Scientist: The surface this binder covers is a patch of exposed hydrophobic side chains, bordered by polar and charged loops, on a PRC-barrel domain-containing protein from Clostridia. The binder is a helical miniprotein of 84 residues.

The target sequence is MEDRGLDFKHKEVVNINDGKRLGFVQDVCADLESGKITSIIVPGRNNKFLSLFSDNNDIVIPWEHIHCIGEDLILVKI

The starting binder is SNVAEALRRARLIHKKFMARLDDLSEIIEESRDPEEIRQDLSDAETGYRYGKFYMPFSEEERRRIERKLREVRRKAERRIRELQ

Predicted starting complex, target first:
């Protein structure tokens, strides 16, 4: 099983629109049939407007908003 | 039903979002730090882009947020110029 890049919980998420750090990945969602990642889960508590959309302070970022995935960082554009 | 609950949640979040925009408008008038103002404005705009994608806001609710964001943005830009 290939686990390169699957250690998402050690990656920090940065929004390239404003350079702000959204925190470390809390979880990932994947389509089990295709094996493709469909979204990542990040903390919502670091943005007082984003936190409105999270019942448990977690924010879903769909794959379409992920710009790139590096070793230590994930860049998103939201 | 699930639909009714989703719509109720969207109306509540819309009210909270509008209230936080009002708070931001006041913060902008009182702040002496241009970078703080830029950061707060960016947070609001990011929040709406996310919410626009995920919340079943009505057309009227979207127009109200967008209009208020434009007002807040203009206020922020004016205040930043004053602080130069």
């Amino acid at each position: 099983m290939e686990d390169r890049g699957l250690d998402f919980k050690h990656k920090e998420v940065v929004n390239i629109n404003d350079g702000k750090r959204l925190g470390f990945v809390q979880d990932v969602c994947a389509d089990l049939e295709s094996g493709k990642i469909t979204s990542i889960i990040v903390p919502g508590r670091n943005n007082k407007f984003l936190s409105l959309f999270s019942d448990n302070n977690d924010i879903v970022i769909p794959w379409e908003h992920i710009h790139c995935i590096g070793e230590d960082l994930i860049l998103v554009k939201i | 039903s699930n639909v009714a609950e989703a719509l109720r949640r969207a109306r509540l979040i819309h009210k909270k979002f509008m209230a936080r925009l009002d708070d931001l408008s006041e913060i902008i008038e009182e702040s002496r730090d241009p970078e703080e103002i830029r950061q707060d404005l960016s947070d609001a705009e990011t929040g709406y882009r996310y919410g626009k994608f995920y919340m079943p806001f009505s057309e009227e609710e979207r127009r109200r947020i967008e209009r208020k964001l434009r007002e807040v943005r203009r206020k922020a830009e004016r205040r930043i110029r004053e602080l130069q």

Colleague: All the structures and binding outcomes here are predictions from a computed interface, not measurements. Each candidate carries substitutions in the binder and is compared with the baseline, the best design so far.

Scientist: Take S42N/Y50L. In the binder's second helix, Ser42 hydrogen-bonds to target Asp18. Tyr50 lies against target Leu50, Phe53, Ile59 and Val60, and hydrogen-bonds to the Val60 backbone. What happens?

Colleague: The modelled interaction gets weaker. Asn42 keeps the Asp18 bond, but the new leucine reaches only target Leu50 and Ile78. Losing tyrosine's reach and hydroxyl may be the cost, though both substitutions come together.

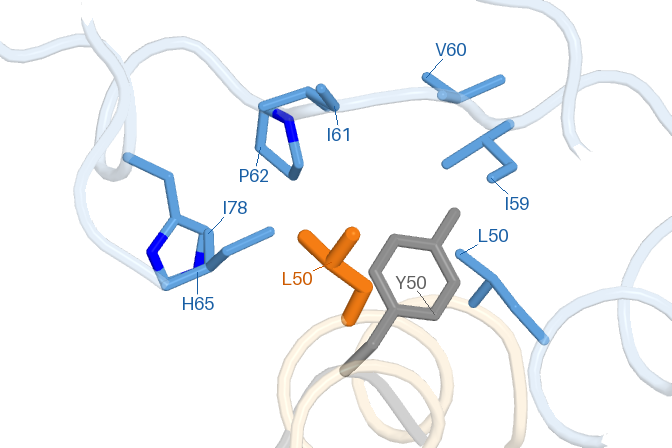
Y50L near target Leu50, Ile59, Val60 and Ile78, with the old side chain gray, the new one orange and target residues blue. In every panel, a dashed line is a polar contact in that particular model; the description keeps to bonds found in a majority of the models.

Scientist: What about F17H/I27V, in the first helix? Phe17 nestles against target Phe49, Leu52 and Phe53, while Ile27 just grazes target Lys48.

Colleague: It scores far below the baseline, with no reliable bound arrangement. Polar histidine probably suits that hydrophobic cluster badly, but Val27 cannot be cleared.

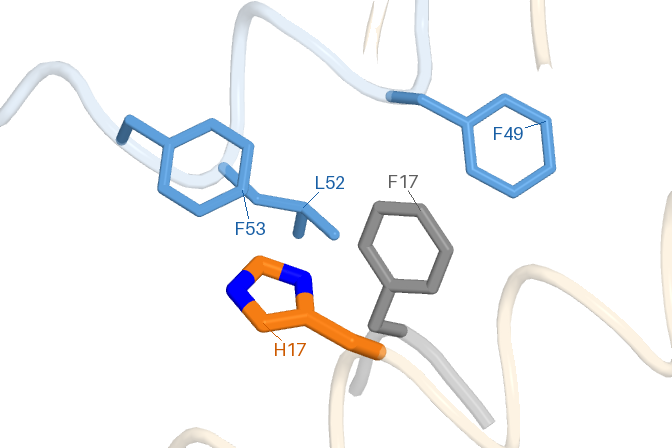
F17H, laid onto the earlier design's pose, beside target Phe49, Leu52 and Phe53.

Scientist: And T46L/F53L, in the second helix? Thr46 touches target Leu50 and Ile78, and the binder's Phe53 rests on target Pro62 and His65.

Colleague: This is a better predicted binder and becomes the baseline. Leu46 meets target Lys20 and Ile78, and Leu53 meets His65 and Ile78. Binder Arg49 gains a salt bridge to target Asp18, and binder Tyr54 a hydrogen bond to His65. Tighter hydrophobic packing around Ile78 may explain it, with the credit undivided between the leucines.

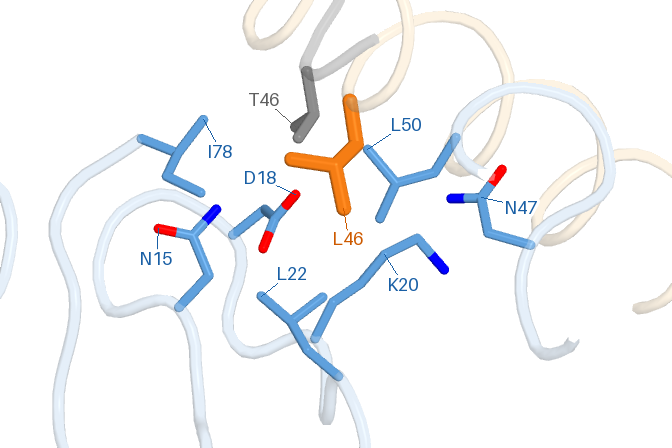
T46L among target Lys20, Leu22, Leu50 and Ile78.

Scientist: From there, what does D43E/L46Y do? Asp43, also in the second helix, forms a salt bridge with target Lys20 and a backbone hydrogen bond with Asn47. Leu46 contacts target Lys20 and Ile78.

Colleague: Predicted binding is much weaker. Glu43 loses the salt bridge and bonds to the target's Lys48 backbone. Tyr46 leaves Ile78 for target Asn15, Asp18, Leu22 and Leu50. Either larger side chain may be too long for the original fit.

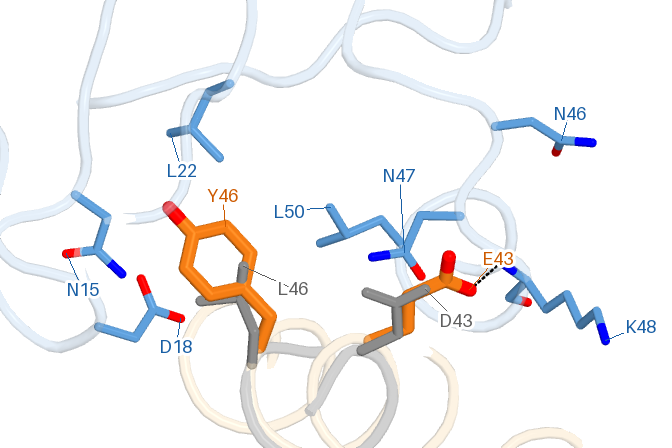
L46Y and D43E near target Asn15, Asp18, Leu22, Asn47 and Lys48.

Scientist: Suppose the same residues, Asp43 by target Lys20 and Asn47 and Leu46 by target Ile78, change as D43F/L46P?

Colleague: That candidate scores far lower, and no dependable complex emerges. Proline tends to disrupt a helix, and phenylalanine puts a bulky ring at a polar site. Either could be responsible.

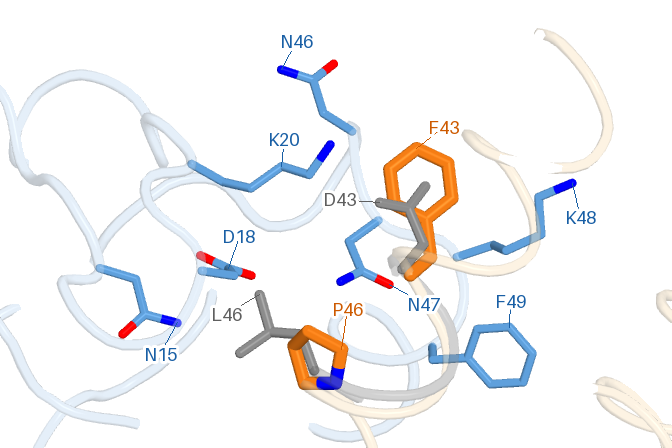
D43F and L46P near target Asp18, Lys20 and Asn47.

Scientist: How about L46T/Y50L? Leu46 covers target Lys20 and Ile78, while Tyr50 spans target Leu50, Phe53, Ile59 and Ile78 and bonds to the Val60 backbone.

Colleague: It is a much poorer predicted binder. Thr46 hydrogen-bonds to target Asp18, and the leucine at 50 retains only target Leu50 and Ile78. Binder Tyr54 takes over the Val60 bond, but that seemingly cannot make up for the lost packing.

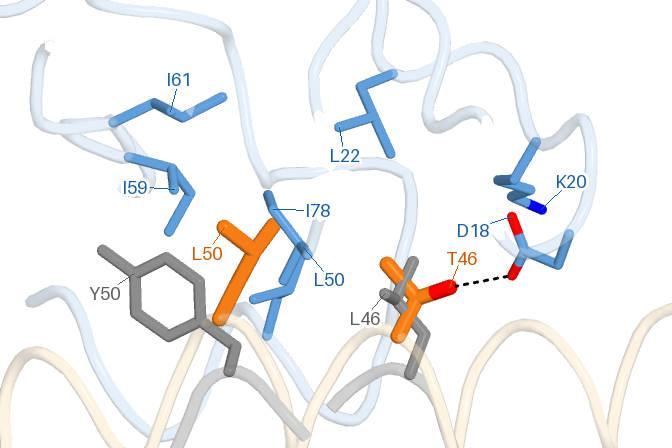
Y50L and L46T near target Asp18, Leu50, Ile59 and Ile78.

Scientist: Consider Q39K/Y50V. Gln39, in the second helix, hardly reaches target Lys20, and Tyr50 has that same broad contact and Val60 bond.

Colleague: The modelled interaction gets far weaker. Lys39 bonds to the target's Asn46 backbone, while valine touches only target Leu50 and Ile78. Every smaller replacement for Tyr50 has accompanied a decline, suggesting its ring and hydroxyl matter, although none is made alone. A positive charge near Lys20 may also hurt.

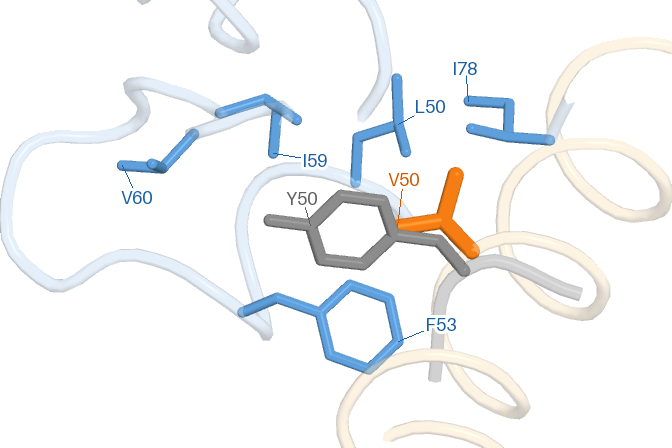
Y50V beside target Leu50, Phe53, Ile59, Val60 and Ile78.

Scientist: What of F57W? Phe57 sits in the loop after the second helix and only brushes target Phe53.

Colleague: Predicted binding is stronger, so Trp57 joins the baseline. It packs against target Phe53, probably because the larger ring closes a gap. Binder Tyr50 also regains packing on target Val60.

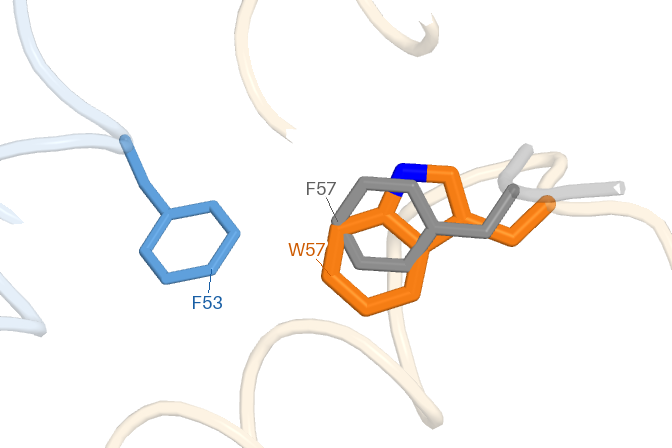
F57W beside target Phe53.

Scientist: And D43N, where the aspartate pairs with target Lys20 and hydrogen-bonds to Asn47?

Colleague: Predicted binding is about the same, so Asp43 stays. Asparagine hydrogen-bonds to Lys20 and remains against Asn47. A small polar residue appears sufficient, even without the charge.

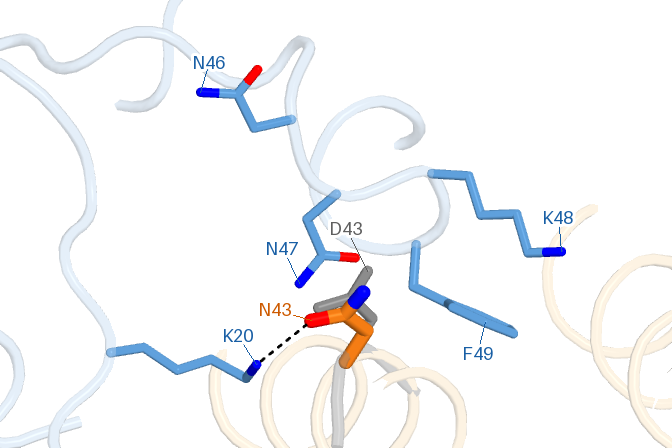
D43N near target Lys20 and Asn47.

Scientist: What does R20E do? Arg20, in the first helix, lies along target Phe49 and Leu52 and bonds to the Lys48 backbone.

Colleague: It scores level with the baseline and is not kept. Glutamate loses the hydrogen bond but still touches Phe49 and Leu52. The side chain's carbon stretch may matter more than its charged tip.

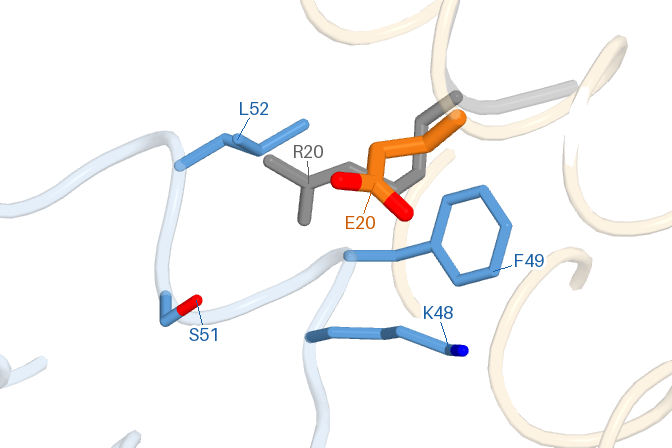
R20E near target Lys48, Phe49 and Leu52.

Scientist: How does R9Q fare? Arg9, also in the first helix, makes a salt bridge to target Asp55 and bonds to the target's Phe53 backbone.

Colleague: The modelled interaction is essentially unchanged, and the baseline stands. Gln9 makes no lasting contact, so those bonds seem to contribute little, perhaps because water competes for them at the interface's edge.

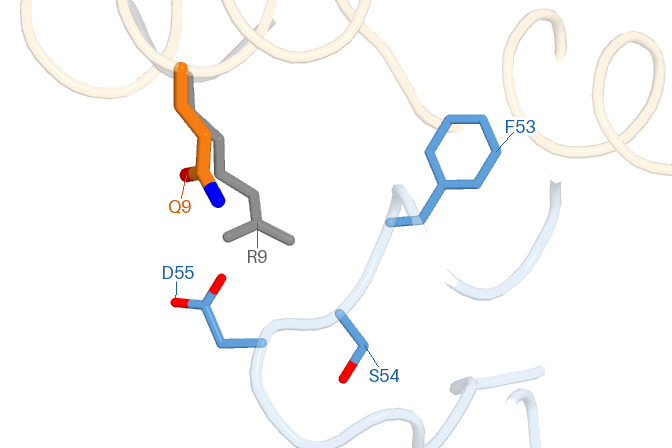
R9Q near target Phe53, Ser54 and Asp55.

Scientist: And R20Y, replacing the arginine that lies on target Phe49 and Leu52 and bonds to the Lys48 backbone?

Colleague: It is neither a better nor a poorer predicted binder, so Arg20 remains. Tyrosine packs against all three target residues without that hydrogen bond. The position appears to accept quite different side chains that cover this surface.

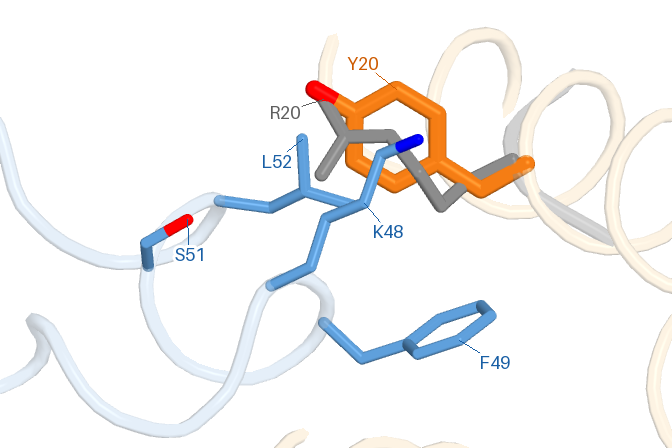
R20Y near target Lys48, Phe49 and Leu52.

Scientist: Take A44G/L46K, in the second helix. Ala44 touches target Phe49, and Leu46 now contacts target Lys20, Leu50 and Ile78.

Colleague: This scores far below the baseline. Gly44 nearly loses Phe49, and Lys46 trades leucine's packing for a salt bridge with target Asp18. The new charge pair apparently cannot offset the lost hydrophobic contact, and glycine may loosen the helix too.

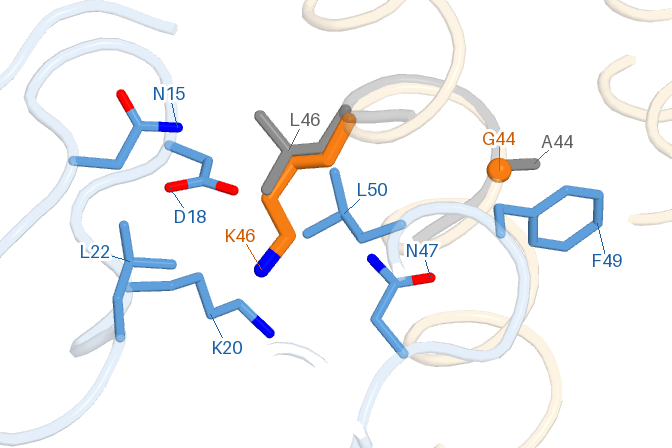
L46K and A44G near target Asp18, Lys20, Phe49 and Leu50.

Scientist: What about R9S/G47D? Arg9 bonds to target Phe53 and Asp55. Gly47, in the second helix, lightly touches target Phe49, Leu50 and Phe53.

Colleague: Predicted binding is far weaker, with no trustworthy placement of the binder. Since Arg9 can give way to glutamine, Asp47 is the likelier cause. It would push a charge into a tight hydrophobic space.

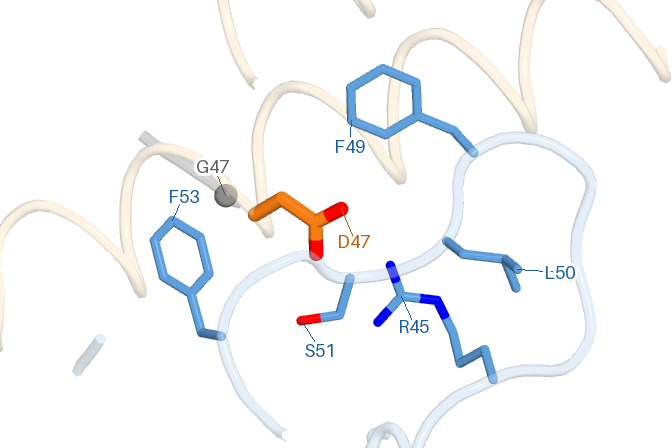
G47D near target Phe49, Leu50 and Phe53.

Scientist: And A44P, at the alanine resting on target Phe49?

Colleague: The candidate is a much poorer predicted binder, and its position on the target is uncertain. Proline lacks the backbone hydrogen a helix needs, so it probably distorts a stretch carrying several contacts.

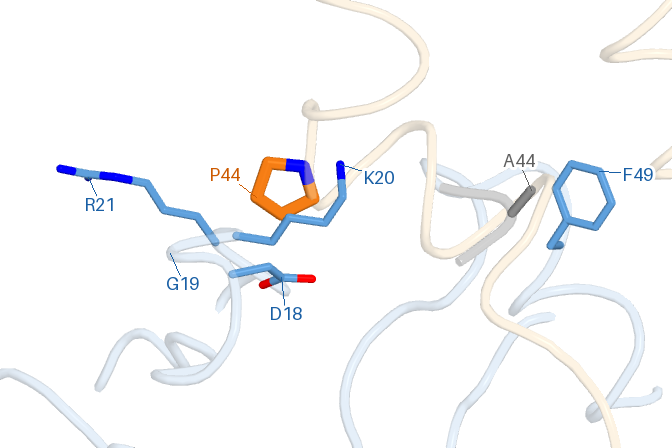
A44P, laid onto the earlier design's pose, near target Lys20 and Phe49.

Scientist: How about R20E/Q39E? Arg20 contacts target Lys48, Phe49 and Leu52, while Gln39 only skims target Lys20.

Colleague: The modelled interaction gets stronger, and both substitutions enter the baseline. Glu20 keeps Phe49 and Leu52, and Glu39 forms a salt bridge with target Lys20. Because R20E alone makes no real difference, the gain probably comes from Glu39 complementing that lysine.

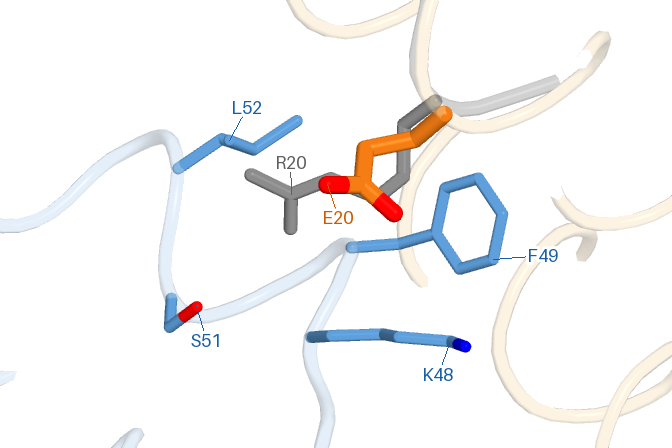
R20E beside target Lys48, Phe49 and Leu52.

Scientist: What happens with R49L? Arg49, in the second helix, forms a salt bridge with target Asp18, packs on Ile78 and bonds to its backbone.

Colleague: It scores far lower. Leucine scarcely reaches Ile78 and can make neither polar bond. Binder Glu39 and Ser42 also lose their bonds to target Lys20, and binder Leu46 loses Ile78. The arginine seems to hold this side of the interface in place.

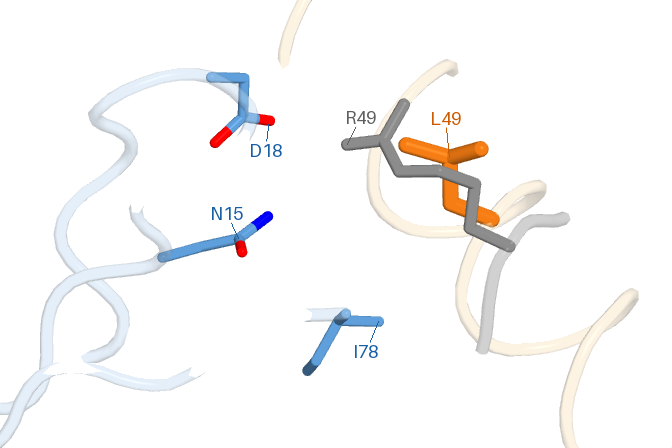
R49L near target Asn15, Asp18 and Ile78.

Scientist: And D43Y, at the aspartate engaging target Lys20 and Asn47?

Colleague: Predicted binding gets much weaker. Tyrosine touches both residues but makes neither the salt bridge nor the backbone hydrogen bond. Uncharged asparagine is tolerated here, so bulk and lost hydrogen bonding are likelier explanations than charge alone.

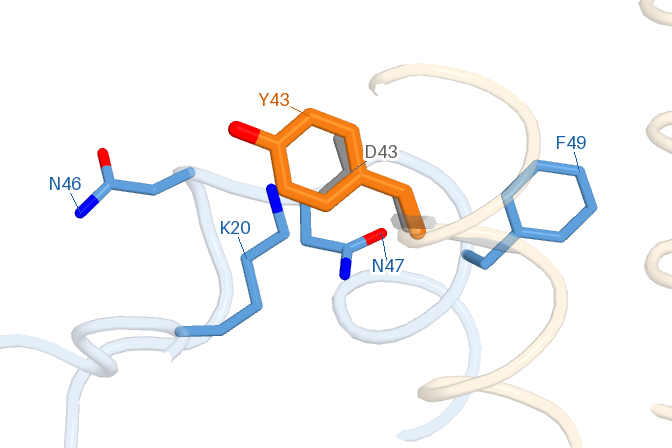
D43Y near target Lys20, Asn46 and Asn47.

Scientist: What does F17N do to the ring packed against target Phe49, Leu52 and Phe53?

Colleague: The modelled interaction is far weaker, with no convincing bound structure. This time position 17 changes alone. Together with the histidine candidate, it suggests that the cluster needs a large hydrophobic partner.

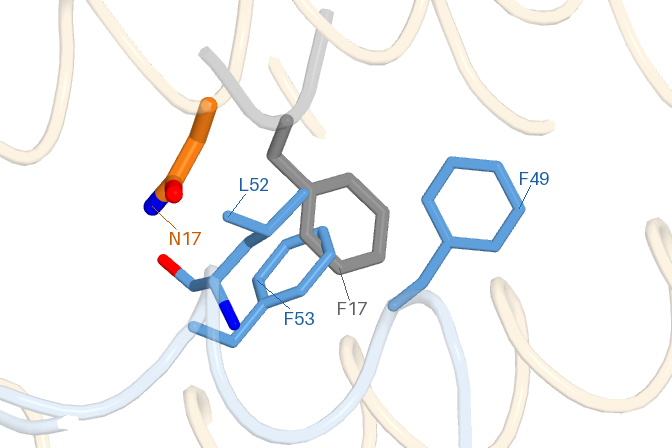
F17N beside target Phe49, Leu52 and Phe53.

Scientist: Which design comes out best overall?

Colleague: The one carrying R20E/Q39E/T46L/F53L/F57W. It is a far better predicted binder than the start, and its interface is modelled with confidence.

Its sequence is SNVAEALRRARLIHKKFMAELDDLSEIIEESRDPEEIREDLSDAELGYRYGKLYMPWSEEERRRIERKLREVRRKAERRIRELQ

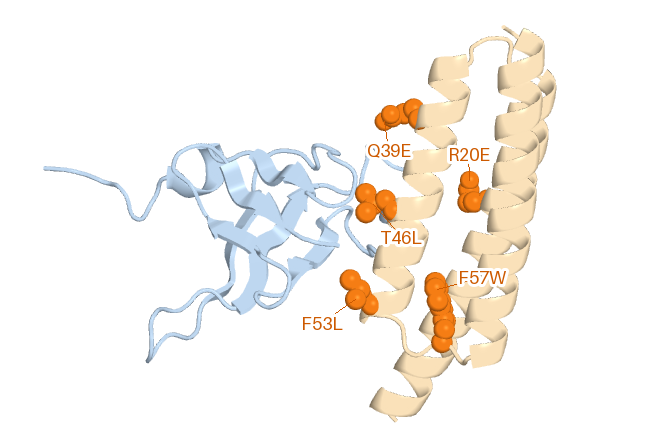
The final complex, with the target pale blue, the binder pale orange and side chains that differ from the start as orange spheres.

Scientist: So what does this target want from a binder?

Colleague: The predictions favor hydrophobic cover for the target's Phe49, Leu50, Leu52 and Phe53, supplied by binder Phe17, Tyr50 and Trp57. Tyr50 also offers a hydrogen bond to the target's Val60 backbone. Leucines at binder positions 46 and 53, which improve the prediction as a pair, cover target Ile78.

Along the polar border, they favor binder Arg49 linking target Asp18 and Ile78, Glu39 facing target Lys20, and a small polar aspartate or asparagine at 43. Binder positions 9 and 20 tolerate the single substitutions tried, and the binder's Ala44 and Gly47 are probably best left as they are.

Avoid polar residues at binder position 17, bulky rings at 43, leucine at 49 and proline within the second helix. With less certainty, since those substitutions come in pairs, avoid shrinking Tyr50 or placing a charge at 46 or 47.